The target is a metallophosphoesterase from Lachnospiraceae, possibly a single domain of a longer protein. The site is a stretch of helical surface flanked by loops, mixing hydrophobic and charged side chains.

Target sequence: MNFYIADMHFGHKNVIRYDNRPFDSIEEMDKAMITLWNETVGDNDVVYILGDFSWYKEEKTAFILGCLKGHKVLIRGNHDHISPKVARHFERICEYAEIKDGEEKVVMSHYPMPFWNGQHRNSIHLYGHVHNSHQYNYCLSIEKELRQLQDIPMRMFNVGCMMTYMNYMPRTLNEILESKGGTEDGQK

Starting minibinder, 92 residues: MAERVAGSDPAAVFREFFRRQWAGRAGKGDSQALLDRVRTDDPDVAEILAELRAILAEVEDPDSPEARRRFFRAFLKFLLSPRFRRLFRRPR

The two are predicted to dock like this:
Amino acid sequence: MNFYIADMHFGHKNVIRYDNRPFDSIEEMDKAMITLWNETVGDNDVVYILGDFSWYKEEKTAFILGCLKGHKVLIRGNHDHISPKVARHFERICEYAEIKDGEEKVVMSHYPMPFWNGQHRNSIHLYGHVHNSHQYNYCLSIEKELRQLQDIPMRMFNVGCMMTYMNYMPRTLNEILESKGGTEDGQK
Amino acid sequence: MAERVAGSDPAAVFREFFRRQWAGRAGKGDSQALLDRVRTDDPDVAEILAELRAILAEVEDPDSPEARRRFFRAFLKFLLSPRFRRLFRRPR
């Protein structure tokens, strides 16, 4: 089964405040996200990490990856430092990926793209980077305009862990599609 | 239908309660009805029910950001506790 998540920011001191994450400390956040992952993901599942995984140095990053169940694919973000010790925990490391998930085509990058391969054939774009920020609200505005004024399919979804429908755990495509993510206010 | 959730199975009720919360489709009356399906002599289940009911009674809109934060922290508290974790595990 395929799961998706972005922007976990393990060990990032300031991300709790920046995203208004519901944790009292980095230690609580890291432990909670590891627990949520392992209660969600089985050993034979695949998790696509759409970047910005960890703020820790390579030793602790590798340790955390070793604690996480499932096969892992990294779609690199701007803060992903990939040493050999970290790299061995990923089946694949790339900047961009296209996969088939059930009957859906899924196009992944760390950054949001307003146009992507297969968009006019209703392919899905998953992205991270913008968190629940003002930049996310701009993405929603552009999405709405393109959908309404240009009649362009805009099946794109932020899979940052802080999105309300992500709730700091990896999600399946069906769970993401079932959410209000495509029509939700980014200020939540 | 109400019967799609395993009626008196506390774990199934709690999973559905939080699934609705995370999807933003909770609704106060529907959430109250869902919790009321649980009948139990288990003190662990009773403690979870008491906390969820207390939060639900205090919030006007269970789908509000503040309410969702409170429910998420309650979920984490129970999931991180070895005592309660079995009641929040996903079935395979």
């Amino acid at each position: 089964m395929n799961f998706y998540i972005a922007d976990m920011h393990f060990g990032h001191k300031n991300v709790i405040r920046y995203d208004n994450r519901p944790f009292d400390s980095i230690e609580e956040m890291d432990k909670a996200m590891i627990t949520l992952w392992n209660e969600t993901v089985g050993d034979n599942d695949v998790v696509y990490i759409l970047g910005d995984f960890s703020w820790y140095k390579e030793e602790k990053t590798a340790f955390i990856l070793g604690c996480l169940k499932g096969h892992k694919v990294l779609i690199r973000g701007n803060h992903d430092h990939i040493s050999p010790k970290v790299a061995r925990h990923f089946e694949r490391i790339c900047e961009y990926a296209e996969i088939k998930d059930g009957e859906e085509k899924v196009v992944m990058s760390h950054y949001p793209m307003p146009f992507w391969n297969g968009q006019h054939r209703n392919s899905i774009h998953l992205y991270g980077h913008v968190h629940n920020s003002h930049q996310y609200n701009y993405c929603l505005s552009i999405e709405k305009e393109l959908r309404q004024l240009q009649d362009i399919p805009m099946r794109m979804f932020n899979v940052g862990c802080m999105m309300t429908y992500m709730n700091y755990m990896p999600r399946t495509l069906n769970e993401i599609l079932e959410s209000k993510g495509g029509t939700e206010d980014g200020q939540k | 239908m109400a019967e799609r959730v395993a009626g008196s199975d506390p774990a199934a009720v709690f999973r559905e309660f939080f699934r609705r919360q995370w999807a933003g489709r909770a609704g106060k009356g529907d959430s109250q009805a869902l919790l009321d399906r649980v009948r139990t002599d288990d003190p662990d289940v009773a403690e979870i029910l008491a906390e969820l009911r207390a939060i639900l009674a205090e919030v006007e809109d269970p789908d509000s950001p503040e309410a969702r934060r409170r429910f998420f922290r309650a979920f984490l508290k129970f999931l991180l506790s070895p005592r309660f974790r079995r009641l929040f595990r996903r079935p395979r």

The binder lays its fourth helix across the site, where Phe72, Phe75, Leu76 and Leu79 meet a hydrophobic patch around target Leu36. Every structure and every change in binding described here is a prediction, not a measurement. Substitutions are always in the binder, and each variant is built on and compared with the working design, the best so far.

## Variant 1: positions 19, 68 and 69

What happens on changing arginine 19 to proline, arginine 68 to phenylalanine and arginine 69 to alanine?

Result: Predicted affinity decreases sharply, and no reliable pose emerges. In helix 4, Arg68 had hydrogen-bonded to target Thr164, and Arg69 to target Asn20 and Arg21. Neither replacement side chain can do that, and proline may also distort helix 1.

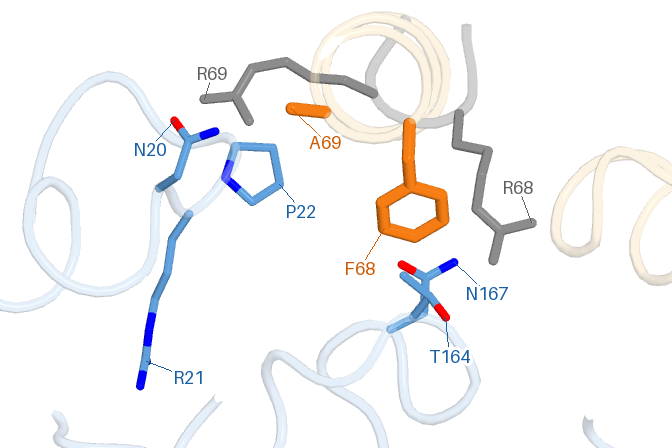
Phe68 and Ala69 overlaid on the earlier pose near target Asn20, Arg21 and Thr164, with old side chains gray, new ones orange and target residues blue. These views use one predicted model apiece and draw its polar contacts as dashes; the text counts only contacts that most of the models share.

## Variant 2: positions 68, 69 and 72

How about arginine 68 to glutamate, arginine 69 to lysine and phenylalanine 72 to leucine?

Result: The predicted effect is strongly negative, leaving the pose uncertain. Phe72 had nestled among target Pro22, Phe23, Leu36, Asn167 and Tyr168. Leucine may underfill that space, though altering both hydrogen-bonding arginines could matter as much.

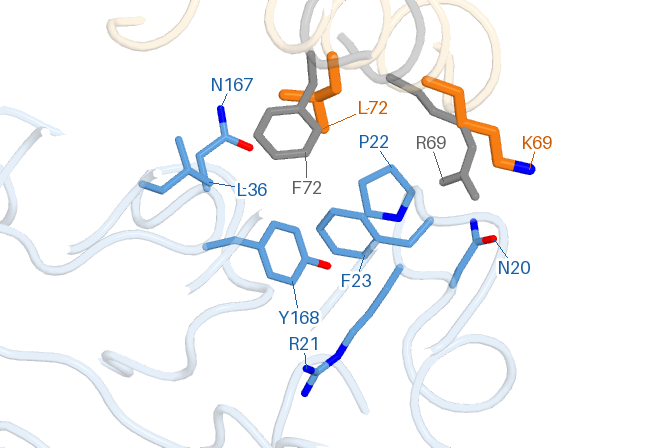
Leu72 and Lys69 overlaid on the earlier pose near target Pro22, Phe23 and Tyr168.

## Variant 3: positions 19 and 68

What do arginine 19 to aspartate and arginine 68 to tyrosine do?

Result: Predicted binding is essentially unchanged, and the working design stays. Tyr68 still rests on target Thr164 but hydrogen-bonds to target Asn167 instead, apparently an even trade. Position 19 has no lasting contact either way.

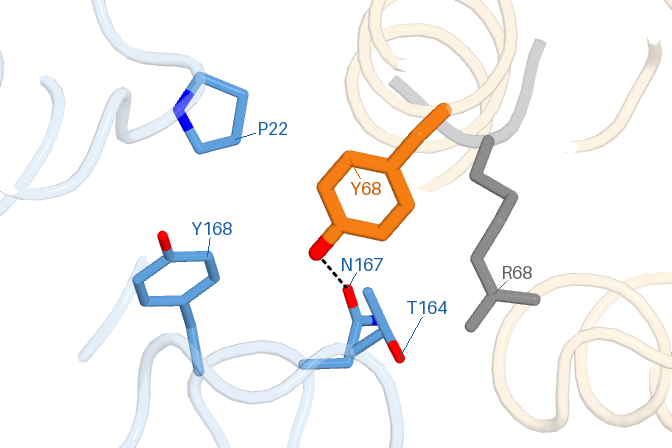
Tyr68 beside target Thr164 and Asn167.

## Variant 4: positions 24, 73 and 85

What follows from glycine 24 to aspartate, arginine 73 to asparagine and arginine 85 to threonine?

Result: This variant comes out far behind in the prediction, with no dependable pose. The two loop positions had little or no contact, but Arg73 in helix 4 formed salt bridges with target Asp24 and Glu28. Short, neutral asparagine cannot replace them, a plausible cause.

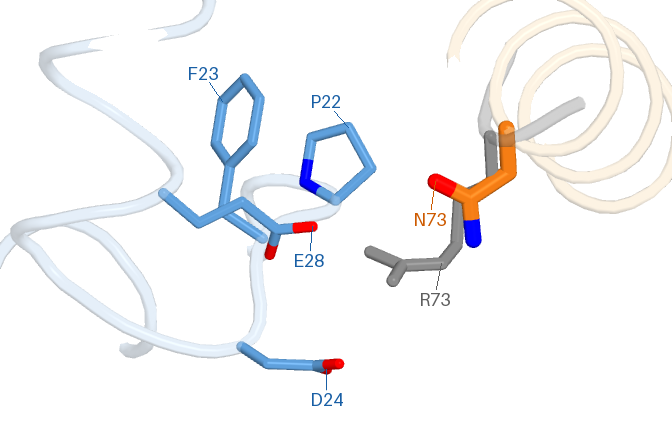
Asn73 overlaid on the earlier pose near target Asp24 and Glu28.

## Variant 5: positions 22, 24 and 89

And tryptophan 22 to isoleucine, glycine 24 to tryptophan and arginine 89 to glutamate, all in loops?

Result: Predicted binding is weaker, and the placement is uncertain. Trp22 had rested on target Asn167 and Met169, while Arg89 paired with target Glu39. Glutamate could turn that attraction into repulsion, and replacing glycine may restrict the loop.

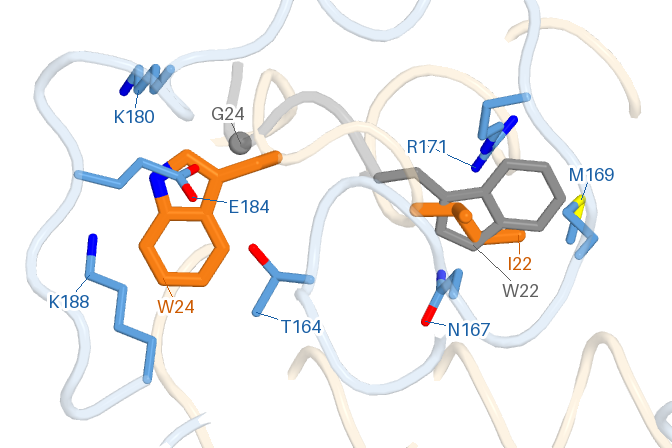
Ile22 and Trp24 overlaid on the earlier pose near target Asn167 and Met169.

## Variant 6: positions 22, 23 and 76

What comes of tryptophan 22 to arginine, alanine 23 to proline and leucine 76 to isoleucine?

Result: Predicted affinity increases, and this becomes the working design. Arg22 and Pro23 only graze the target around Thr164. In helix 4, Ile76 keeps target Ala32 and Leu36 but loses target Phe23. Binder Arg19 gains a salt bridge to target Glu175, albeit near the like-charged target Arg171, and binder Arg68 loses its hydrogen bond. Proline may steady the loop, but no substitution can take individual credit.

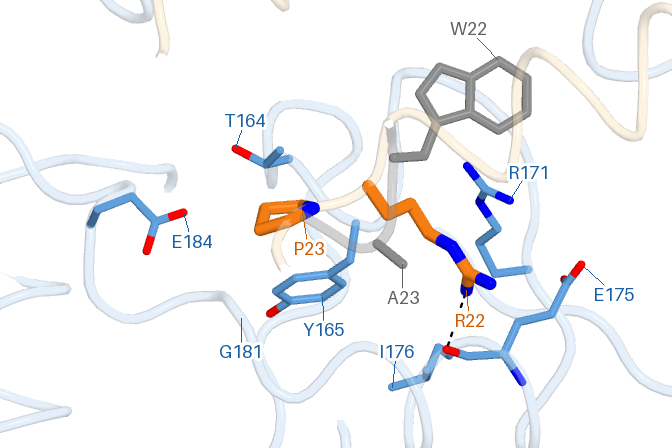
Arg22 and Pro23 near target Thr164 and Glu184.

## Variant 7: positions 13, 25 and 68

What about valine 13 to arginine, arginine 25 to tryptophan and arginine 68 to lysine?

Result: The combination is expected to reduce affinity greatly, and yields no reliable pose. Only Arg68 had touched the target, lightly at Thr164, so contacts explain little. Charge at position 13 might disturb how helix 1 packs.

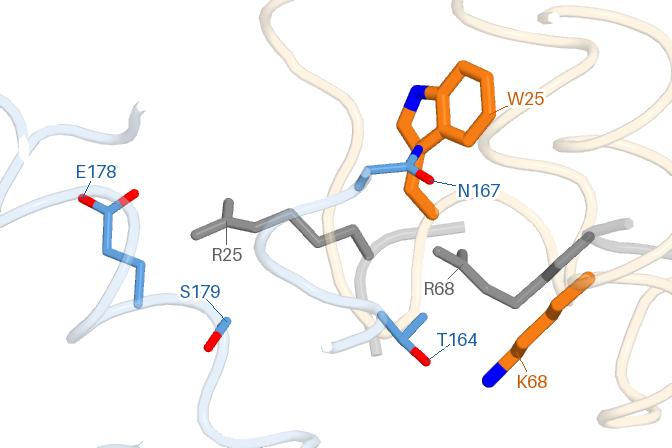
Trp25 and Lys68 overlaid on the earlier pose near target Thr164 and Asn167.

## Variant 8: positions 22, 68 and 84

How does the binder take arginine 22 to alanine, arginine 68 to glutamate and phenylalanine 84 to asparagine?

Result: Predicted binding is much weaker, with the pose unresolved. Both arginines had only brushed the target, and loop residue Phe84 had no stable contact. Losing positive charge against a partly acidic site may contribute.

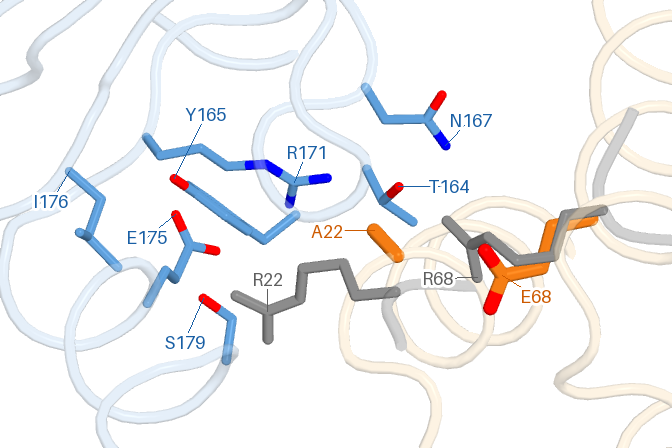
Ala22 and Glu68 with target Thr164, Asn167 and Glu175.

## Variant 9: positions 47 and 71

What is the effect of glutamate 47 to alanine in helix 3 and phenylalanine 71 to tyrosine in helix 4?

Result: The predicted effect is negative. Neither position holds a target contact before or after, so the interface offers no explanation.

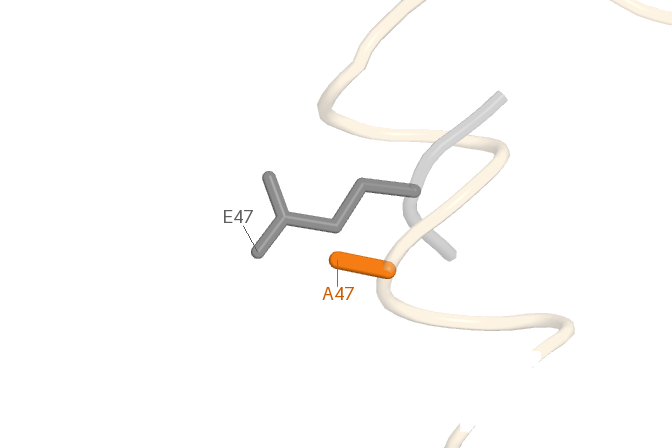
Ala47, with no target residue near enough to draw.

## Variant 10: positions 22, 72 and 84

What happens with arginine 22 to threonine, phenylalanine 72 to tryptophan and phenylalanine 84 to isoleucine?

Result: Predicted affinity decreases. Trp72 keeps the old ring's partners and adds target Leu36, but binder Arg69 loses its hydrogen bond to the backbone of target Asn20, and binder Leu80 leaves target Ala32. The larger ring may nudge the helix, although the loop substitutions, with little or no contact, could also be responsible.

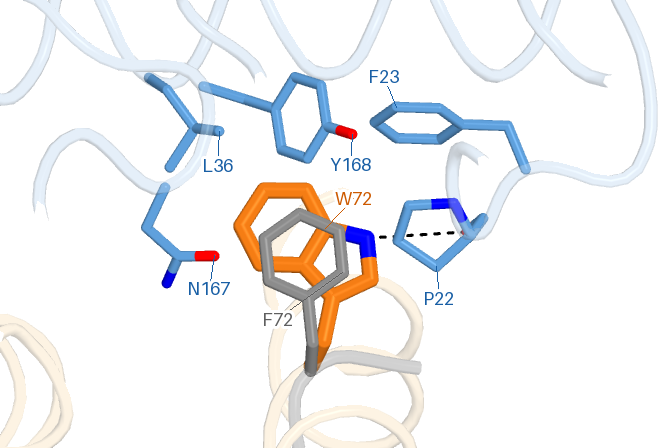
Trp72 among target Pro22, Phe23, Leu36, Asn167 and Tyr168.

## Variant 11: positions 22, 73 and 76

How do arginine 22 to tyrosine, arginine 73 to glutamate and isoleucine 76 to phenylalanine fare?

Result: They come out far behind in the prediction, without a trustworthy pose. Glu73 would face target Asp24, the arginine's former salt-bridge partner, and probably repel it. Phe76 may also crowd target Ala32 and Leu36.

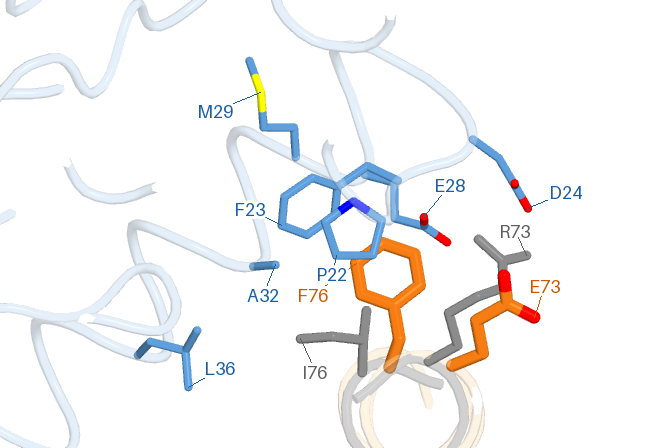
Glu73 and Phe76 overlaid on the earlier pose near target Asp24, Ala32 and Leu36.

## Variant 12: positions 21 and 65

What about glutamine 21 to asparagine in helix 1 and proline 65 to leucine in helix 4?

Result: Predicted affinity decreases steeply, and the pose is in doubt. Gln21 had only skimmed target Thr164, and Pro65 had no lasting contact, so lost interactions hardly explain it.

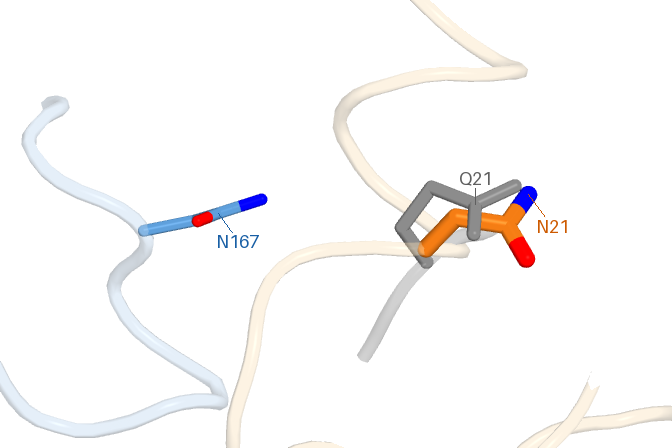
Asn21 overlaid on the earlier pose near target Asn167.

## Variant 13: positions 21, 71 and 80

What do glutamine 21 to asparagine, phenylalanine 71 to tyrosine and leucine 80 to glutamate do together?

Result: They are expected to enhance affinity, and all carry forward. Leu80 in helix 4 had leaned on target Lys31 and Ala32. Glu80 forms a salt bridge with that lysine and rests on target Thr35, plausibly suiting this polar edge. The pose shifts, pairing binder Arg69 with target Asp24 and separating binder Arg19 from target Arg171 and Glu175. Asn21 and Tyr71 make no stable contact, and their earlier setbacks evidently depended on context.

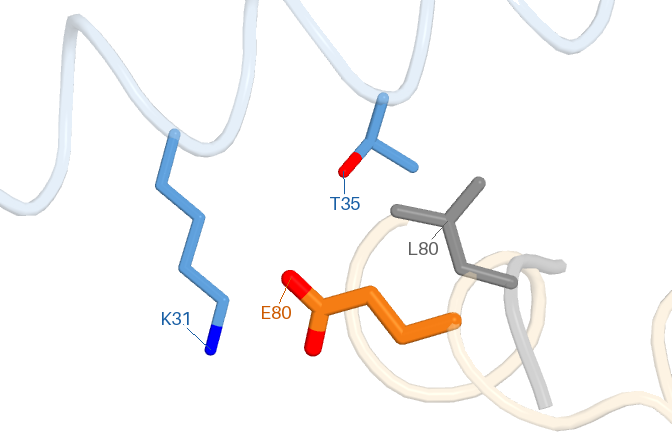
Glu80 near target Lys31 and Thr35, with the old binder overlaid on the new pose.

## Variant 14: positions 25 and 75

What follows from arginine 25 to glutamine and phenylalanine 75 to alanine?

Result: The predicted effect is heavily negative, and no clear pose remains. Loop residue Arg25 had only grazed target Thr164 and Glu184. Phe75 in helix 4 had covered target Leu36, and losing that hydrophobic surface seems the likelier cause.

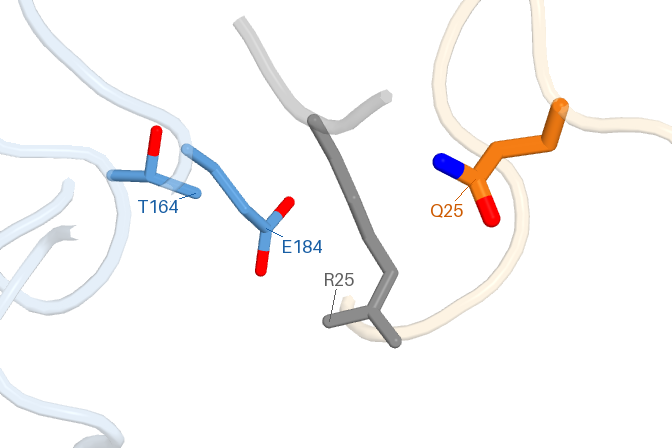
Gln25 overlaid on the earlier pose near target Thr164 and Glu184.

## Variant 15: positions 25 and 84

And arginine 25 to serine with phenylalanine 84 to tyrosine, both in loops?

Result: Predicted binding is stronger, making this the working design. Ser25 brushes only target Thr164, and Tyr84, like its predecessor, holds no target contact. The contacts do not explain the gain, but arginine is evidently dispensable at 25, strengthening the suspicion about Ala75.

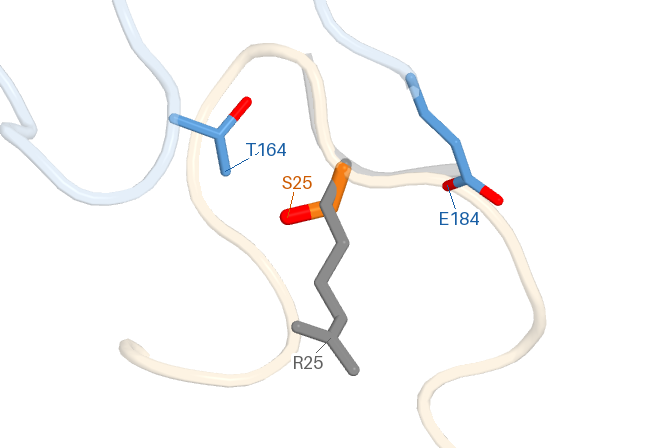
Ser25 near target Thr164 and Glu184.

## Variant 16: positions 65, 75 and 79

What comes of proline 65 to leucine, phenylalanine 75 to lysine and leucine 79 to isoleucine, all in helix 4?

Result: The variant comes out behind in the prediction. The pose shifts, with Leu65 reaching target Asn20 and Pro22, and Ile79 adding target Thr35 to its contact with target Glu39. Binder Arg22, Pro23 and Arg85 lose some packing. Lys75 still lies on target Leu36, but a charged chain probably suits it less than a ring.

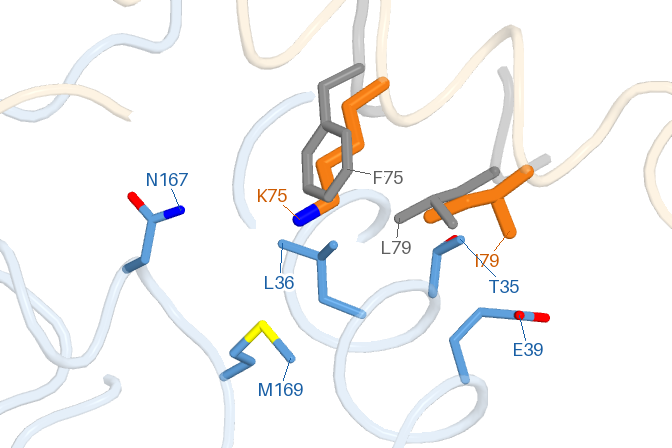
Lys75 and Ile79 near target Thr35, Leu36 and Glu39.

## The final design

The best design is variant 15, which also carries the substitutions of variants 6 and 13. It comes out far ahead of the start in the prediction, with a confidently modelled interface.

Final sequence: MAERVAGSDPAAVFREFFRRNRPGSAGKGDSQALLDRVRTDDPDVAEILAELRAILAEVEDPDSPEARRRYFRAFIKFLESPRYRRLFRRPR

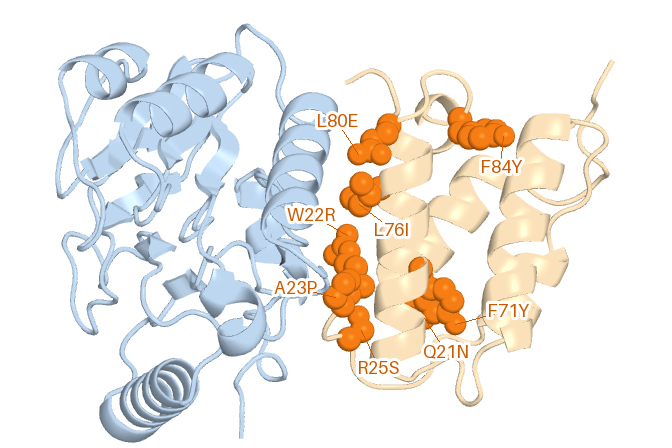
The final complex, with the target pale blue, the binder pale orange and side chains that differ from the start as orange spheres.

## What this target wants

The predictions favor a helix with a hydrophobic center: phenylalanine at binder position 72 against target Pro22, Phe23, Leu36 and Tyr168, phenylalanine at 75 on target Leu36, and isoleucine at 76 on target Ala32 and Leu36. Binder Leu79 extends the packing to target Glu39.

Around that center, they favor positive charge facing the target's acids. Binder Arg69 and Arg73 pair with target Asp24, Arg73 also with target Glu28, and binder Arg85 and Arg92 with target Glu39 and Asp45, respectively. Binder position 80 accepts glutamate, which rests on target Thr35 in the final model, although its salt bridge to target Lys31 does not persist. The binder's Arg22 and Pro23 add packing at the edge.

The predictions argue against resizing the ring at binder position 72, giving up arginine at 73, putting alanine or lysine at 75, or placing glutamate at 68 or 89. Because substitutions came in groups, each of these preferences remains an inference.